# Designing an antibody Fv against an ArsR family transcriptional regulator

The target, an ArsR family transcriptional regulator from Alphaproteobacteria: MKPTDLTELKTNANVMAARLKMMSHPERLLMLCRMDEGEVSVTELVALTGLSQSSVSQHLAMLREEGVVTIRGEAQTRYYSLKDNVVRQIIHALCDICENSCE

The starting Fv, numbered sequentially along each chain: VH: QVQLQESGPGLVKPSETLSLTCTVSGGSINSGGHYWGWIRQPPGKGLEWIGSIIHSGYARYNPSLKSRVTISVDTSKNQFSLKMNSMTAADTAVYYCARSQTEHLDDDGRLVGPYIDYWGQGTLVTVSS VL: QSALTQPPSVSGAPGQRVAISCTGSSANIDPRFGVHWYQQLPRTAPKLLIYGYNNRPSGVPDRFSGSQSGTSASLVITGLQPEDEADYFCQSTRFLFHRIVFGTGTKVTVL

All structures and binding outcomes here are computed, and none has experimental backing.

## Light R to G at position 32 and L to I at position 96

Our calculations indicate that this pair strongly disfavors complex formation. In the starting design, light R32 hydrogen-bonds to the backbone of target L48, and light L96 rests against target L30 and C33. Glycine cannot supply that bond, but the mutant has no reliable pose and the two effects cannot be separated.

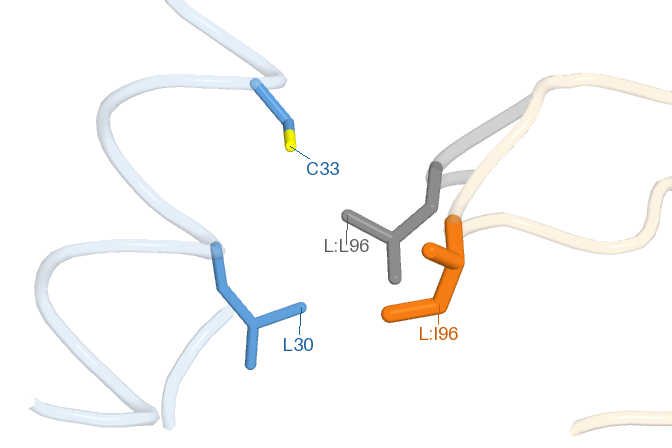
Light L to I at position 96 beside target L30 and C33, with the old side chain gray, the new one orange and target residues blue. Throughout, dashed lines are the polar contacts of just the one model drawn; the discussion ignores those that don't recur across predictions.

## Heavy R to K at position 60 and light F to E at position 97

With these changes, predicted association deteriorates sharply. Heavy R60 normally lies against target C95, and light F97 against target C98 and E99. The mutant cannot be placed confidently, though a glutamate near E99 would plausibly be repelled.

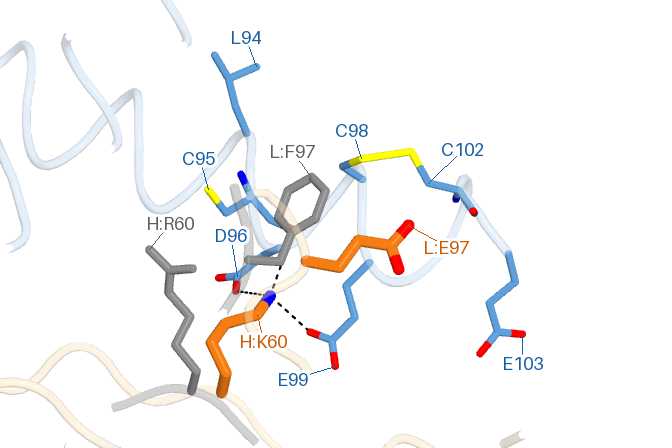
Heavy R to K at position 60 and light F to E at position 97, with target C95, D96, C98 and E99.

## Heavy Y to T at position 61

For the threonine mutant, predicted binding persists essentially unchanged. Either side chain at this CDR-H2 position only grazes target E99, so the ring probably contributes little.

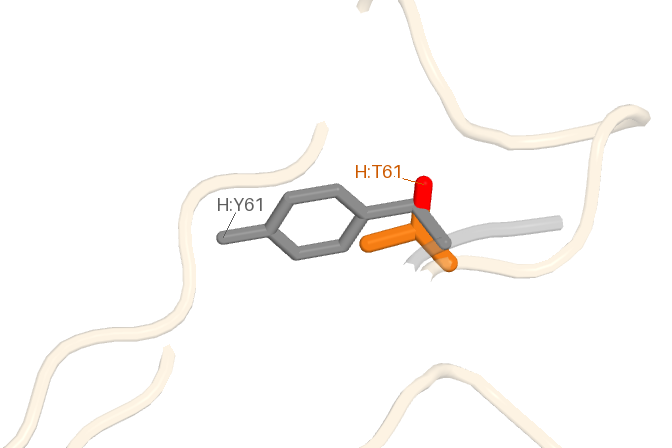
Heavy Y to T at position 61, with no target residue close enough to draw.

## Heavy I to L at position 54

The computed verdict on leucine here is favorable. Heavy I54 in CDR-H2 merely brushes target D36, whereas L54 packs against target E37. Moving the branch outward probably suits the aliphatic stem of that glutamate. The gain comes even though light R94 and R99 lose their salt bridges to target E103, and this mutant becomes the current lead.

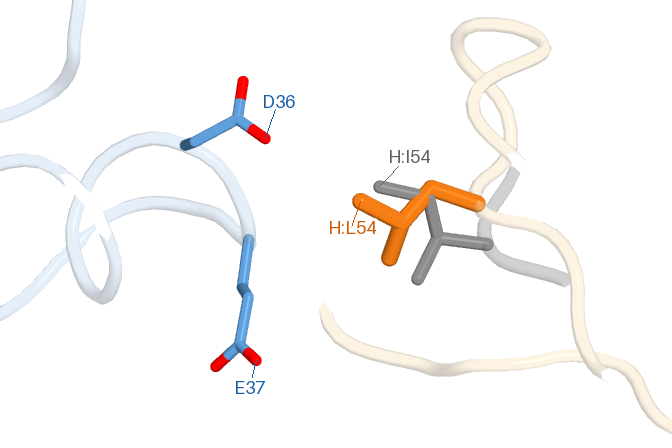
Heavy I to L at position 54, with target D36 and E37.

## Heavy R to Y at position 60 and T to Y at position 102, light L to Y at position 96

According to the prediction, this mutant binds far worse than the current lead. In the lead, heavy R60 skims target C95, D96 and E99, heavy T102 skims R34 and E37, and light L96 sits on C33. Three added rings may crowd the interface, but there is no dependable pose to check.

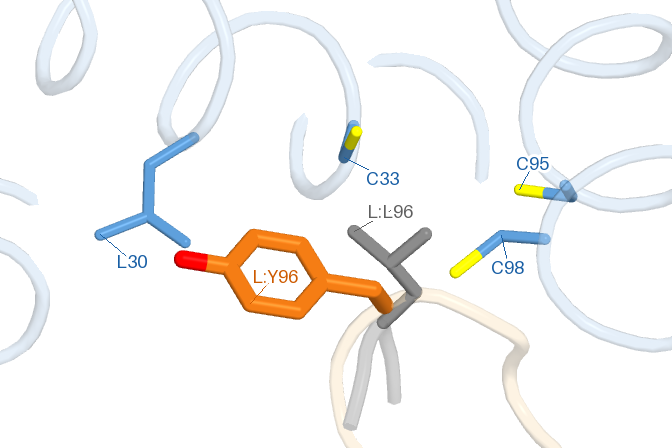
Light L to Y at position 96, with target L30, C33, C95 and C98.

## Light F to W at position 95

Tryptophan here is predicted to make little difference to affinity. Light F95 in CDR-L3 has no persistent contact in the current lead, while W95 reaches target L30. Heavy T102 also gains a hydrogen bond to target R34, and light R94 recovers its bridge to target E103. The contacts do not explain the flat result, and the change is not kept.

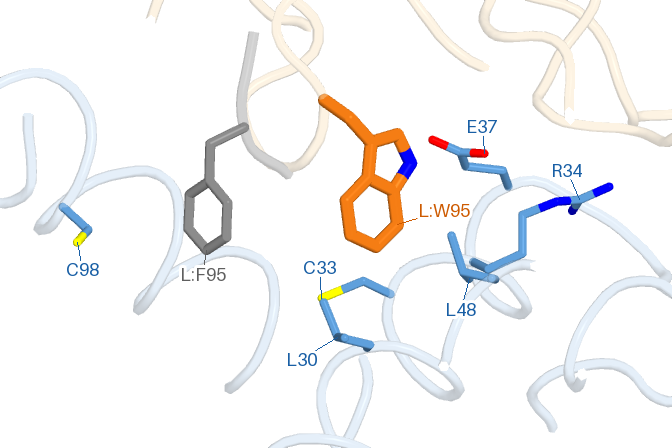
Light F to W at position 95, with target L30, C33, R34, E37 and L48.

## Light R to I at position 32 and L to Q at position 96

The calculations indicate that this pair heavily disfavors binding. In the current lead, light R32 only brushes target L30 and L48, while light L96 contacts C33. Polar glutamine may suit that nonpolar spot poorly, although no trustworthy pose emerges to confirm it.

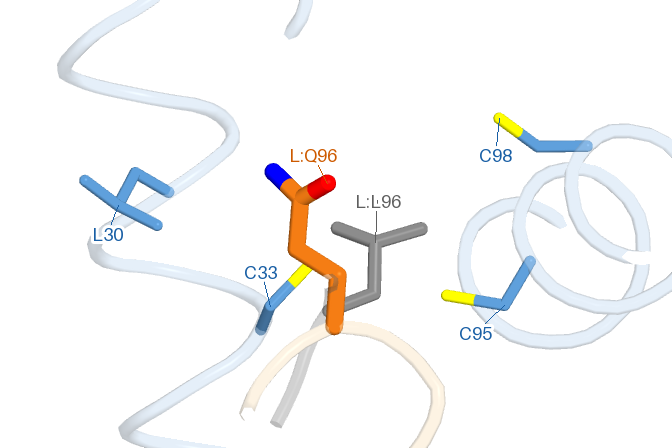
Light L to Q at position 96, with target L30, C33, C95 and C98.

## Heavy Y to W at position 58 and T to D at position 102, light L to I at position 96

With these three changes, modelled association weakens greatly. Heavy W58 keeps the tyrosine's contact with target H92 and adds C95, while light I96 keeps target C33 and adds L29. Heavy D102, however, puts a negative charge beside target E37, and heavy E103 loses its backbone hydrogen bond to target R34. Repulsion is a plausible cause, outweighing the added contacts, but it is not tested alone.

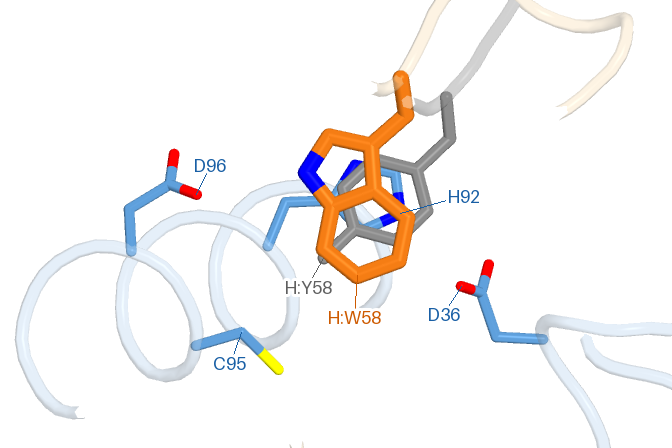
Heavy Y to W at position 58, with target D36, H92, C95 and D96.

## Heavy L to H at position 54 and Y to Q at position 58

For this mutant, predicted binding falls steeply, and no convincing pose remains. Both changes put more polar groups where CDR-H2 packs against the target, heavy L54 on E37 and heavy Y58 on H92. Losing that packing may be the cost.

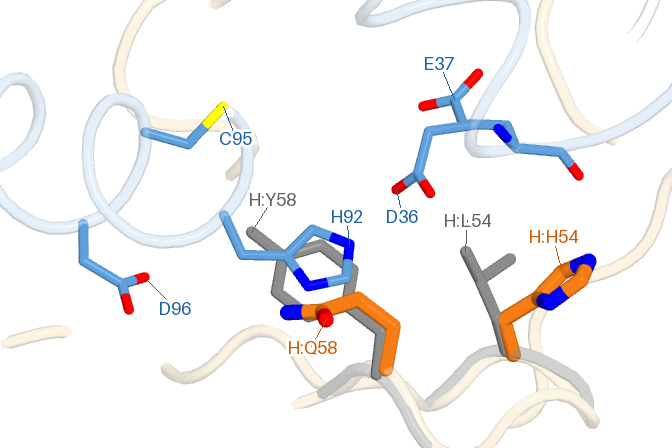
Heavy L to H at position 54 and Y to Q at position 58, laid onto the earlier pose, with target D36, E37, H92, C95 and D96.

## Heavy G to S at position 33, Y to G at position 58 and L to E at position 111

The computed verdict on this trio is strongly unfavorable, with no credible pose. Serine adds bulk where heavy G33 skirts target E37, glycine removes the ring from target H92, and glutamate brings charge where heavy L111 meets target L48. Any of these could be responsible.

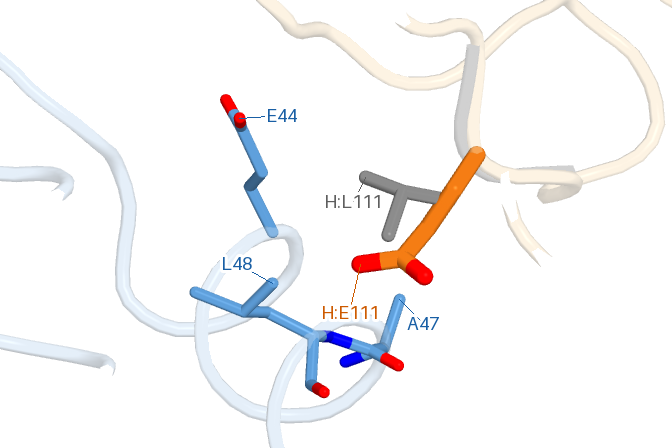
Heavy L to E at position 111, laid onto the earlier pose, with target E44, A47 and L48.

## Heavy L to V at position 105

According to the prediction, the valine mutant binds about as well as the current lead. The shorter CDR-H3 side chain keeps target E44 but loses T43. New contacts elsewhere may compensate, including heavy L111 on target A47 and a salt bridge from light R99 to target E99. Leucine stays.

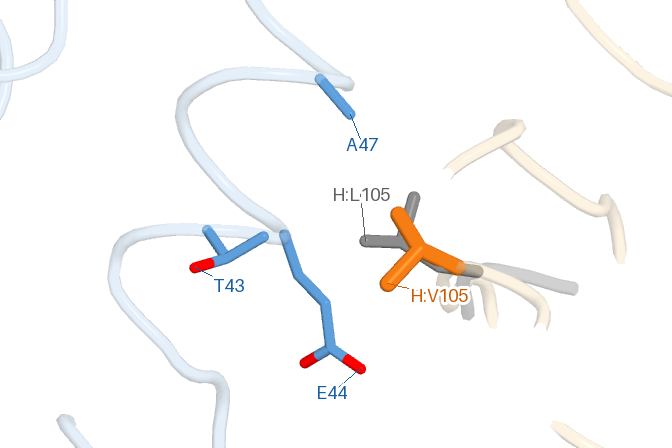
Heavy L to V at position 105, with target T43, E44 and A47.

## Heavy E to I at position 103 and light F to W at position 95

This pair brings a predicted gain in affinity. Heavy E103 forms a salt bridge with target R34 but also sits near the like-charged E37. Isoleucine gives up the bridge, removes the repulsion, keeps the backbone hydrogen bond and packing with R34, and reaches target L48. Light W95 now lies against target C33, R34, E37 and L48 and hydrogen-bonds to E37.

Since tryptophan alone is neutral, the gain probably needs isoleucine, perhaps because it lets the indole settle in. Both changes enter the current lead.

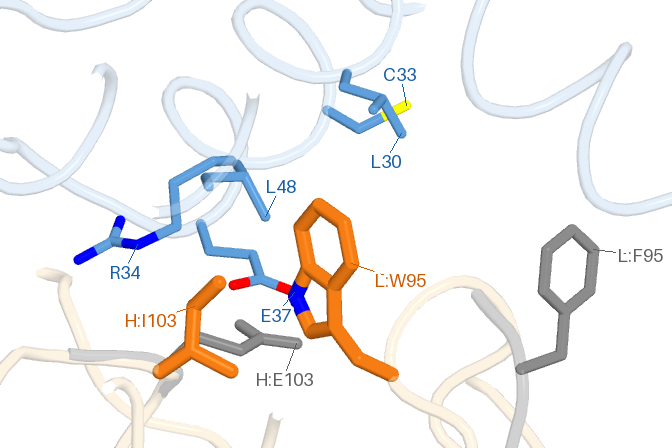
Heavy E to I at position 103 and light F to W at position 95, with the old binder laid onto the new pose, beside target L30, C33, R34, E37 and L48.

## Light R to L at position 94 and L to V at position 96

Our calculations indicate that this pair is roughly neutral for complex formation. Light L94 loses arginine's salt bridge to target E103, and light V96 leaves target C33 and just grazes C95. Neither contact appears essential here, but the current lead stands.

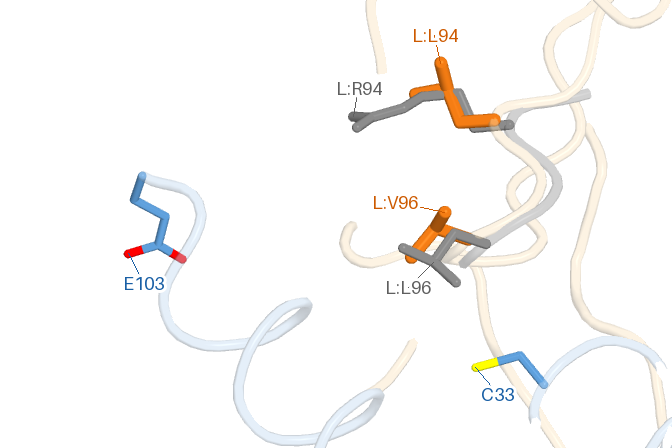
Light R to L at position 94 and L to V at position 96, with target C33 and E103.

## Heavy Y to K at position 35 and L to S at position 105

With these changes, predicted association deteriorates. In CDR-H1, heavy K35 still packs on target E37 and trades tyrosine's hydrogen bond for a salt bridge. Heavy S105 gives up leucine's packing on target T43 and E44 and its backbone hydrogen bond to E44, while heavy I103 loses target L48. The new bridge apparently cannot make up for these losses, though either change may be at fault.

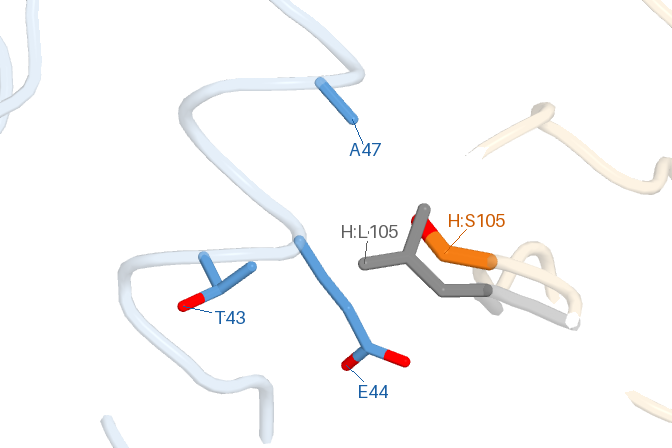
Heavy L to S at position 105, with target T43, E44 and A47.

## Heavy Y to F at position 58 and T to V at position 102, light F to P at position 97

For this mutant, predicted binding improves. Heavy F58 loses the hydroxyl's bond to target D96 but covers both H92 and C95. Heavy V102 likewise trades a hydrogen bond to target R34 for packing on it, and keeps E37. Light P97 retains target E99 but not C98. Nearby, light W95 adds target L30, while heavy I103 loses its packing on R34 and L48. Nonpolar contact may be worth more than those hydroxyl bonds, but no single change can be credited. All three are kept.

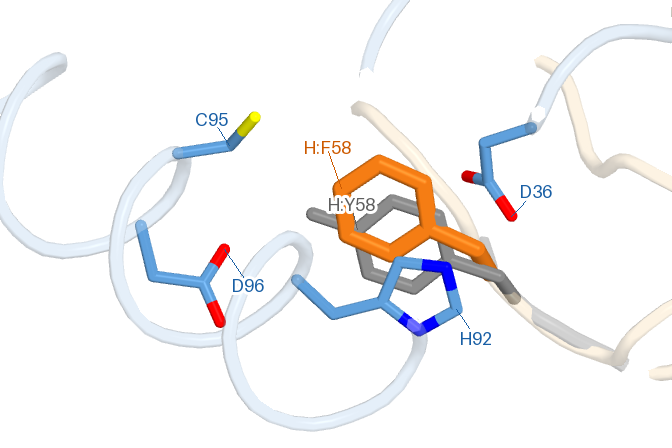
Heavy Y to F at position 58, with target D36, H92, C95 and D96.

## What the target wants

That last mutant is the best overall, predicted to bind far better than the start, with moderate confidence in its interface. It carries heavy L54, F58, V102 and I103, and light W95 and P97.

Its sequence: VH: QVQLQESGPGLVKPSETLSLTCTVSGGSINSGGHYWGWIRQPPGKGLEWIGSILHSGFARYNPSLKSRVTISVDTSKNQFSLKMNSMTAADTAVYYCARSQVIHLDDDGRLVGPYIDYWGQGTLVTVSS VL: QSALTQPPSVSGAPGQRVAISCTGSSANIDPRFGVHWYQQLPRTAPKLLIYGYNNRPSGVPDRFSGSQSGTSASLVITGLQPEDEADYFCQSTRWLPHRIVFGTGTKVTVL

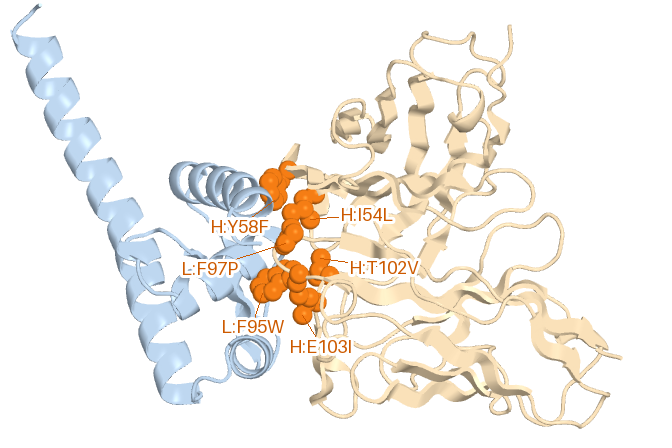
The final complex, target pale blue and binder pale orange, with side chains that differ from the start as orange spheres.

The predictions favor surrounding target R34 and E37 with uncharged side chains. Heavy L54, V102 and light W95 supply packing, heavy Y35 and light W95 hydrogen-bond to E37, and the backbones of heavy G33 and I103 bond to E37 and R34, respectively. Along the helix from target T43 to L48, they favor aliphatic residues at heavy 105 and 111, with light R32 bonding to the L48 backbone.

Toward the target's C terminus, the favored design sets a phenyl ring at heavy 58 against H92 and C95, light P97 against E99, and basic heavy R60 and K66 against the acidic patch of D96 and E99. Heavy 61 and the salt bridges to target E103 seem to matter less.

The predictions argue against acidic side chains near target E37 and against polar replacements at the packing positions, although both lessons come from changes made in combination.